Student: The target is an RNA-binding S4 domain-containing protein: MSTRIDAWVWSVRLFKTRSAAAEACRAGHVKLNDATVKPAQAVSVGDTVRAWVNHREYVYEVTALVSKRVGAPVARQCYIDHSPPPPSKELLSSIPQRDRGAGRPTKKERRETDRLRGRA

The starting binder is a nanobody: QVQLQESGGGLVQPGGSLRLSCAASGRNLSKYARSWFRQAPGKEREFVAVAVSSRKPPFYADSVQGRFTVSRDDAKNTVYLQMNSLKPEDTAVYYCAISQSLGDSENVDYWGQGTQVTVSA

Predicted structure:
């Protein structure tokens, strides 16, 4: 069974939507084994996925495949987290606002996010 | 070809313990999730526990959390299920399963034949 990198990073909750995941792949913000990727590129167990999201680097070693959006406890089963610590609040406030908001959600993505919060 | 053999089932009184084993042959399974499912009479097969890899903590169904322990020995191609504090509702046929995907039980790659566990006076 193969799983696309855009599906995998969305499924494990690195991105809120499949569209955002695919756009991040095309923009070079997602890497698989240190290489930029097309959204459709296959992920295997043992691969290293790097993603830049909201001024933070995520580094995940794949331990299981998944192609559906899953809850956080199941998502954590799919990877080992090697990410560096998040930037401090003071570092974040020194970054220009435009760069901080890279990949700003569309109107559809905002509505989808609001529904998820309403389910909590 | 992967062949799975569960063992360790049987009849036990409430509060008792059993240890299930599932030995596999045919290929290296270190990159596969090893899991247990069960099916009680008249019910659908349900998830019990998974050992995704030797480097991840196991994950359990709520109904067995704290009572069951899954472990894997990749050198022996074997997964275990230690079942403690058994209850009558744990009565079922227990199946081991092997898969690369999580969150999609329809994508189990290999099923075992099953072993009966009966918890009853």
């Amino acid at each position: 069974m193969s799983t696309r990198i855009d599906a995998w990073v969305w499924s494990v909750r690195l991105f809120k939507t499949r569209s955002a995941a695919a756009e991040a792949c095309r923009a070079g913000h997602v890497k698989l084994n240190d290489a930029t990727v097309k959204p459709a590129q296959a992920v295997s167990v043992g691969d290293t996925v790097r993603a830049w999201v909201n001024h933070r680097e995520y580094v995940y070693e794949v331990t299981a495949l998944v192609s559906k959006r899953v809850g956080a406890p199941v998502a954590r089963q799919c990877y080992i987290d090697h990410s560096p610590p998040p930037p401090s609040k003071e570092l974040l406030s020194s970054i220009p606002q435009r760069d901080r908001g890279a990949g700003r959600p569309t109107k559809k993505e905002r509505r989808e996010t609001d529904r998820l919060r309403g389910r909590a | 070809q992967v062949q799975l053999q569960e063992s360790g089932g049987g009849l036990v009184q409430p509060g008792g313990s059993l240890r299930l084993s599932c030995a596999a042959s045919g290929r290296n399974l270190s990159k596969y999730a090893r899991s247990w499912f069960r099916q009680a009479p008249g019910k659908e097969r349900e998830f019990v526990a998974v050992a995704v890899s030797s480097r991840k903590p196991p994950f359990y169904a709520d109904s067995v959390q704290g009572r069951f322990t899954v472990s894997r020995d990749d050198a022996k191609n074997t997964v275990y299920l230690q079942m403690n504090s058994l209850k009558p509702e744990d009565t079922a046929v227990y199946y081991c399963a092997i898969s690369q995907s999580l969150g999609d039980s329809e994508n189990v790659d290999y099923w075992g034949q099953g072993t009966q566990v009966t918890v009853s006076a």

How does it sit?

Tutor: All structures and outcomes here are computed, not measured. Numbering runs sequentially along each chain, with no antibody scheme.

In CDR2, binder Arg55 forms a salt bridge with target Glu61 and rests against Ile80. Binder Val52, Lys56, Pro57 and Phe59 gather around target Gln77, with Lys56 also hydrogen-bonding to the backbone of target Arg76 and Tyr79. In CDR3, Gln100 and Leu102 make backbone-to-backbone hydrogen bonds with target Leu65. In CDR1, Lys31 meets target Val45.

Student: What does R55K/S101P do?

Tutor: This variant comes out far behind the start in the prediction, with no reliable placement. Lysine may reach target Glu61 less well than arginine, and proline may distort the binder backbone beside target Leu65, where serine sat. Either swap could be responsible.

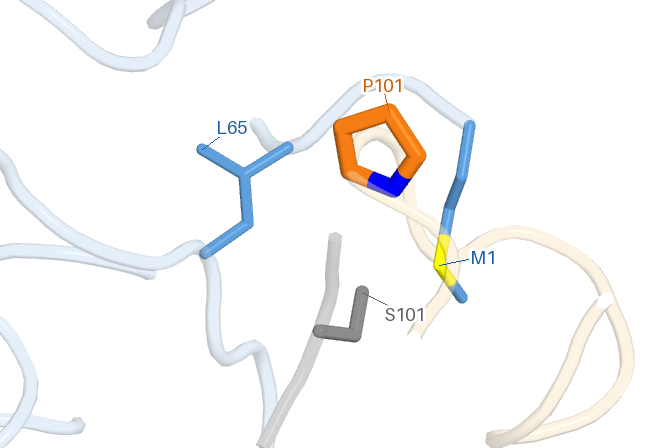
S101P is overlaid on the earlier pose near target Met1 and Leu65, with the old side chain gray, the new one orange and target residues blue. These views use one predicted model apiece and draw its polar contacts as dashes; the discussion ignores those that don't recur across predictions.

Student: And L102I?

Tutor: It comes out ahead and becomes the template, the design that further swaps build on. Isoleucine keeps leucine's contacts with target Ala64 and Cys78 and the backbone bond to Leu65, while adding Gln77. Branching nearer the backbone may fit this surface better.

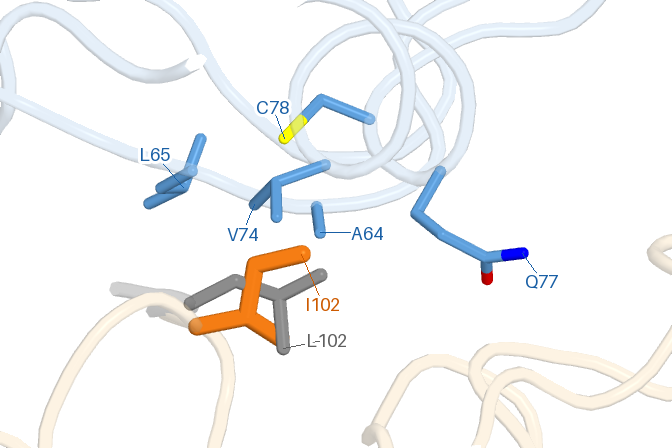
L102I is shown with target Ala64, Leu65, Gln77 and Cys78.

Student: How does N107K fare?

Tutor: The prediction puts it ahead, so Lys107 joins the template. Asparagine at this CDR3 position has no consistent partner, and lysine only grazes target Ser67. So faint a contact hardly explains the gain.

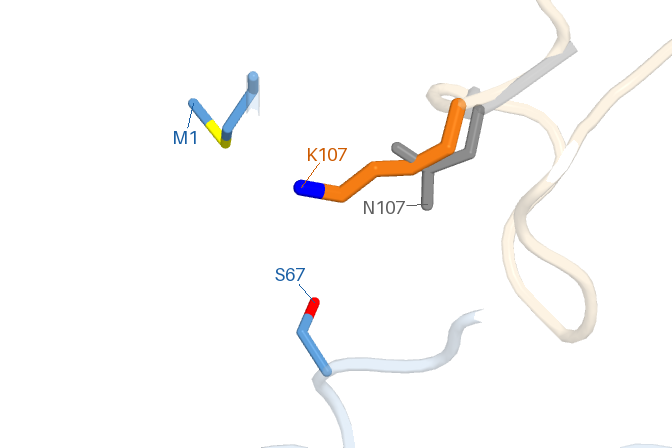
N107K appears with target Met1 and Ser67.

Student: What about R55Y/S101E?

Tutor: That pair falls far behind, and the pose moves. Binder Tyr55 loses the salt bridge to target Glu61 and only brushes Ile80, while binder Lys56 leaves target Thr63. Binder Glu101 adds hydrogen bonds to target Thr3 and Ser67. Losing the charge pair may outweigh them, though the swaps aren't separated.

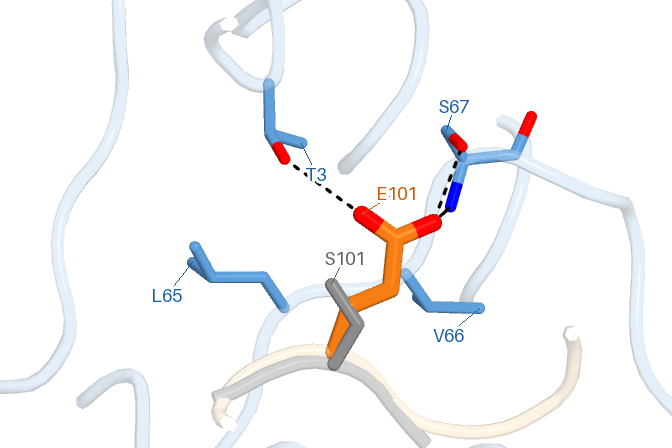
S101E is shown among target Thr3, Leu65, Val66 and Ser67.

Student: And Q100I/K107R?

Tutor: It lands far behind the template, without a dependable pose. Binder Gln100 lies against target Leu65 and bonds to its backbone, a pairing that branched isoleucine might disturb. Arginine keeps the charge of binder Lys107 near target Ser67, but its share in the loss is unknown.

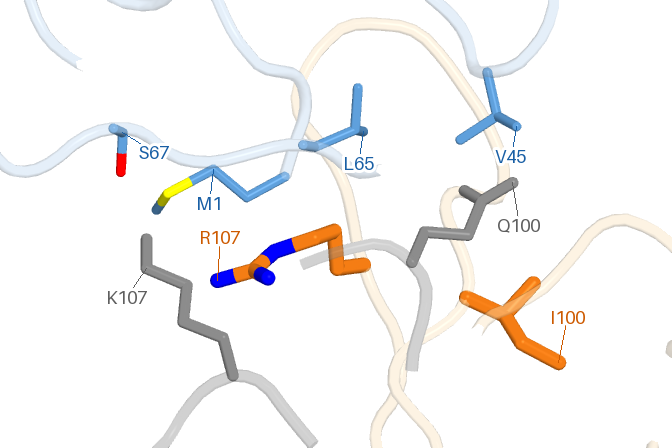
Q100I/K107R is overlaid on the earlier pose by target Met1, Val45, Leu65 and Ser67.

Student: What happens with D104E?

Tutor: The variant comes out far behind. In the template's CDR3, Asp104 forms a salt bridge with target Lys68, whereas glutamate merely leans on that lysine. Its extra carbon may misplace the charge, and a new contact between binder Lys107 and target Met1 doesn't compensate.

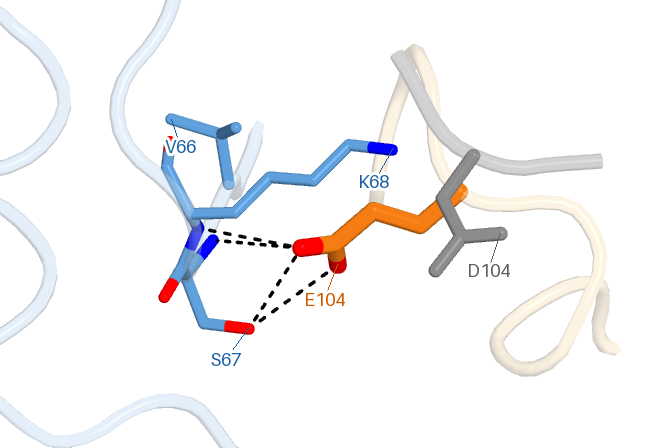
D104E appears beside target Val66, Ser67 and Lys68.

Student: How about F59R/I102V?

Tutor: It trails far behind in the prediction, and its placement is uncertain. In the template, Phe59 covers target Pro73, Val74 and Gln77, while binder Ile102 meets target Ala64, Val74 and Cys78. Adding a charge and shortening a side chain could both suit this largely nonpolar surface poorly.

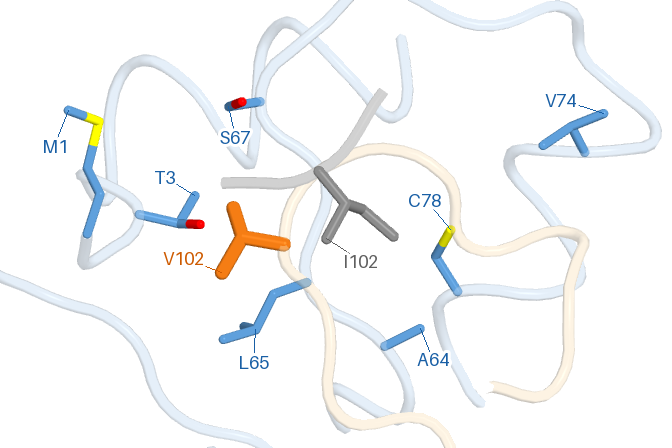
I102V is shown with target Ala64, Leu65, Val74 and Cys78.

Student: And Q100R/I102V?

Tutor: Also far behind, with no trustworthy pose. Both swaps alter residues that bond to the backbone of target Leu65. Valine is common to this variant and the previous one, which makes it a suspect, but it never appears alone.

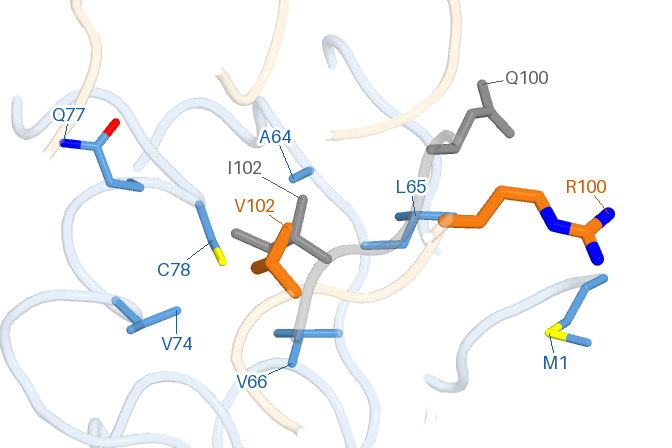
Q100R/I102V appears with target Ala64, Leu65, Val66 and Cys78.

Student: What does V52N do?

Tutor: This single swap drops the design far behind and leaves the pose unresolved. Binder Val52 nestles against target Thr63 and Gln77. Both are polar, yet their carbon atoms offer a packing surface, where asparagine's amide might lose water without finding hydrogen-bond partners.

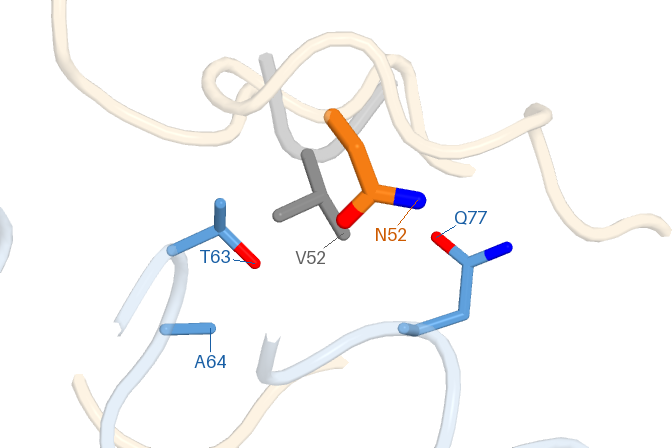
V52N is overlaid on the earlier pose near target Thr63, Ala64 and Gln77.

Student: And F59H?

Tutor: It comes out behind. The binder repositions, and histidine retains target Gln77 but loses Pro73 and Val74. The smaller, more polar ring probably covers this nonpolar end of the helix less well than phenylalanine.

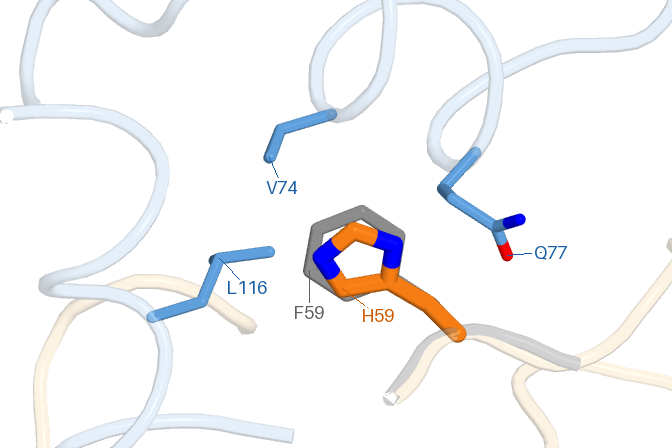
F59H is shown by target Val74, Gln77 and Leu116, with the old binder laid onto the new pose.

Student: What about R55L?

Tutor: The prediction places it far behind, with no clear pose. Leucine could in principle lie against target Ile80, but it cannot replace arginine's salt bridge to Glu61. This swap isolates binder position 55, and with the lysine and tyrosine variants it suggests that both charge and reach matter.

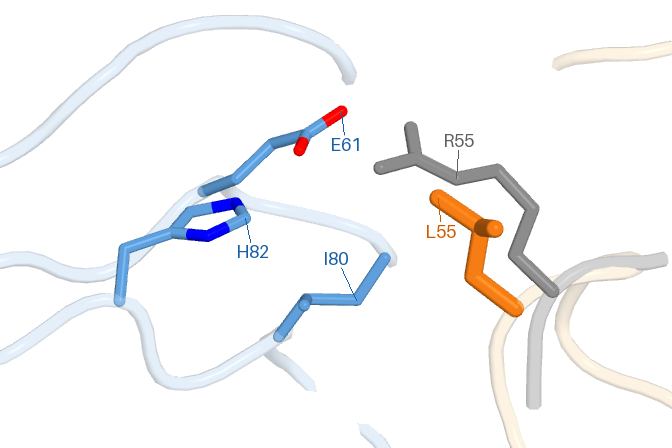
R55L is overlaid on the earlier pose beside target Glu61, Ile80 and His82.

Student: How does K31R/S101F do?

Tutor: It comes out ahead, and both swaps enter the template. Binder Arg31 meets target Val45, as lysine did. Where binder Ser101 reached only target Leu65, phenylalanine also spreads over Met1, Ser2, Thr3, Val66 and Ser67. That coverage is a plausible cause, though neither swap is isolated. Meanwhile, binder Asp104 trades its salt bridge with target Lys68 for a hydrogen bond to Ser67, so that bridge seems dispensable here.

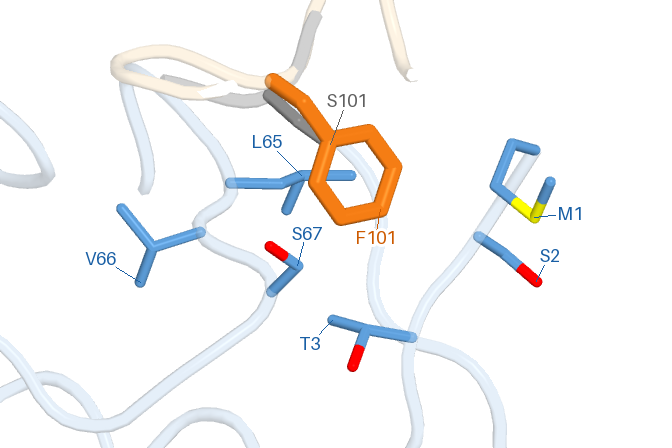
S101F is shown among target Met1, Ser2, Thr3, Leu65, Val66 and Ser67.

Student: And F101Y?

Tutor: That falls behind, so phenylalanine stays. Tyrosine covers much the same area and adds hydrogen bonds to target Thr3 and the Ser2 backbone. The contacts don't explain the loss; perhaps those bonds fail to repay the cost of stripping water from the hydroxyl.

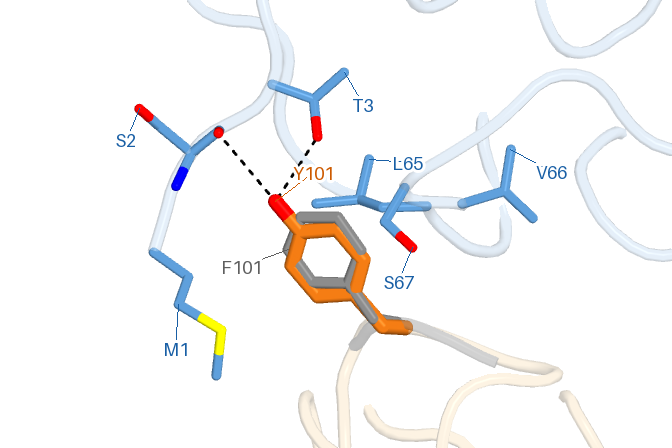
F101Y appears with target Met1, Ser2, Thr3 and Leu65.

Student: What comes of A33L/G103M?

Tutor: The pair moves ahead in the prediction and is carried forward. Neither original residue has a lasting contact, but Leu33 in CDR1 now reaches target Ala64, and Met103 in CDR3 reaches target Val74. Binder Ile102 shifts from target Ala64 and Cys78 to Val74 and Gln77, and binder Arg31 leaves target Val45. Either larger side chain, or both, may help by filling unused space.

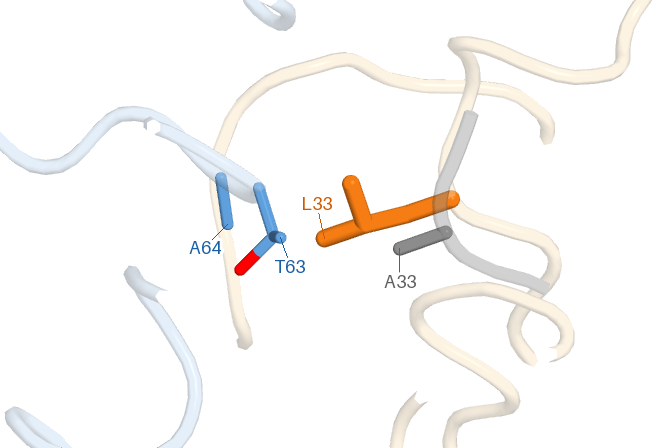
A33L is shown next to target Thr63 and Ala64.

Student: And K56R/P57R?

Tutor: It comes out behind the template. Binder Arg56 keeps lysine's bonds to the backbone of target Arg76 and Tyr79 and adds contact with Thr63 and Ile80. The backbone of binder Arg57 bonds to target Gln77, which proline only skims in this template. However, binder Val52, Phe59 and Ile102 all lose Gln77, so the arginines may gain their contacts at other residues' expense.

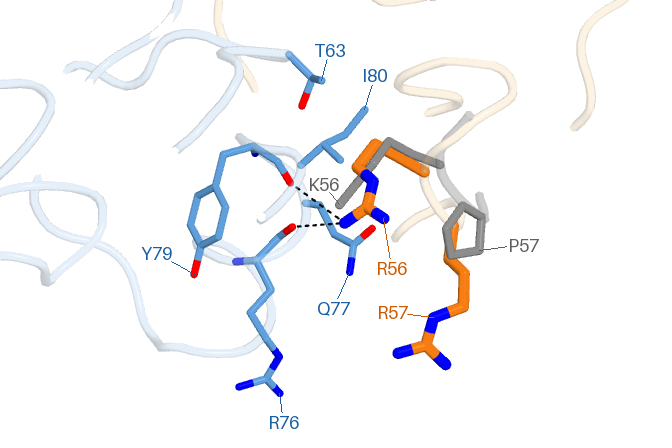
K56R/P57R appears with target Thr63, Arg76, Gln77, Tyr79 and Ile80.

Student: Which design is best overall?

Tutor: The one carrying K31R/A33L/S101F/L102I/G103M/N107K, which comes out far ahead of the start and has a confidently predicted interface: QVQLQESGGGLVQPGGSLRLSCAASGRNLSRYLRSWFRQAPGKEREFVAVAVSSRKPPFYADSVQGRFTVSRDDAKNTVYLQMNSLKPEDTAVYYCAISQFIMDSEKVDYWGQGTQVTVSA

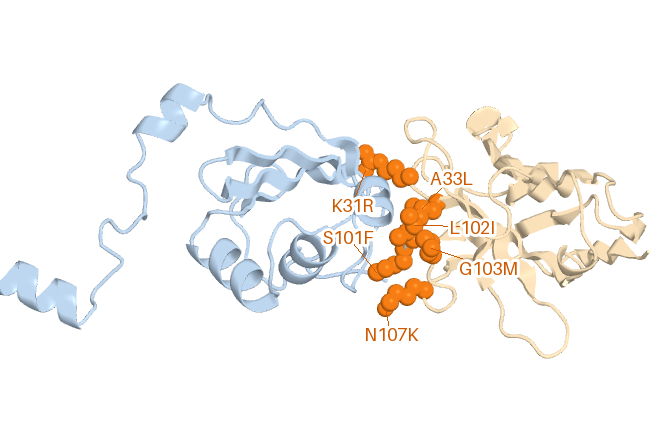
The whole final complex shows the target in pale blue, the binder in pale orange and the side chains that differ from the start as orange spheres.

Student: So what does this target want from a binder?

Tutor: The predictions favor nonpolar packing around a few polar anchors. In CDR2, they favor Arg55 paired with target Glu61, Lys56 bonded to the target backbone, compact Val52 against target Thr63 and Gln77, and Phe59 over the helix.

In CDR3, they favor Gln100 and Ile102 holding the backbone of target Leu65, with a nonpolar ring between them at 101 covering the target's N-terminus and neighboring loop. Binder Leu33 and Met103, supported only as a pair, extend the packing to target Ala64 and Val74. Binder Asp104 and Lys107 are preferred for less clear reasons.

On the binder, the predictions argue against replacing Arg55, lengthening Asp104, putting arginines at both 56 and 57, or making Val52, Phe59 or Phe101 more polar, even where that adds a hydrogen bond.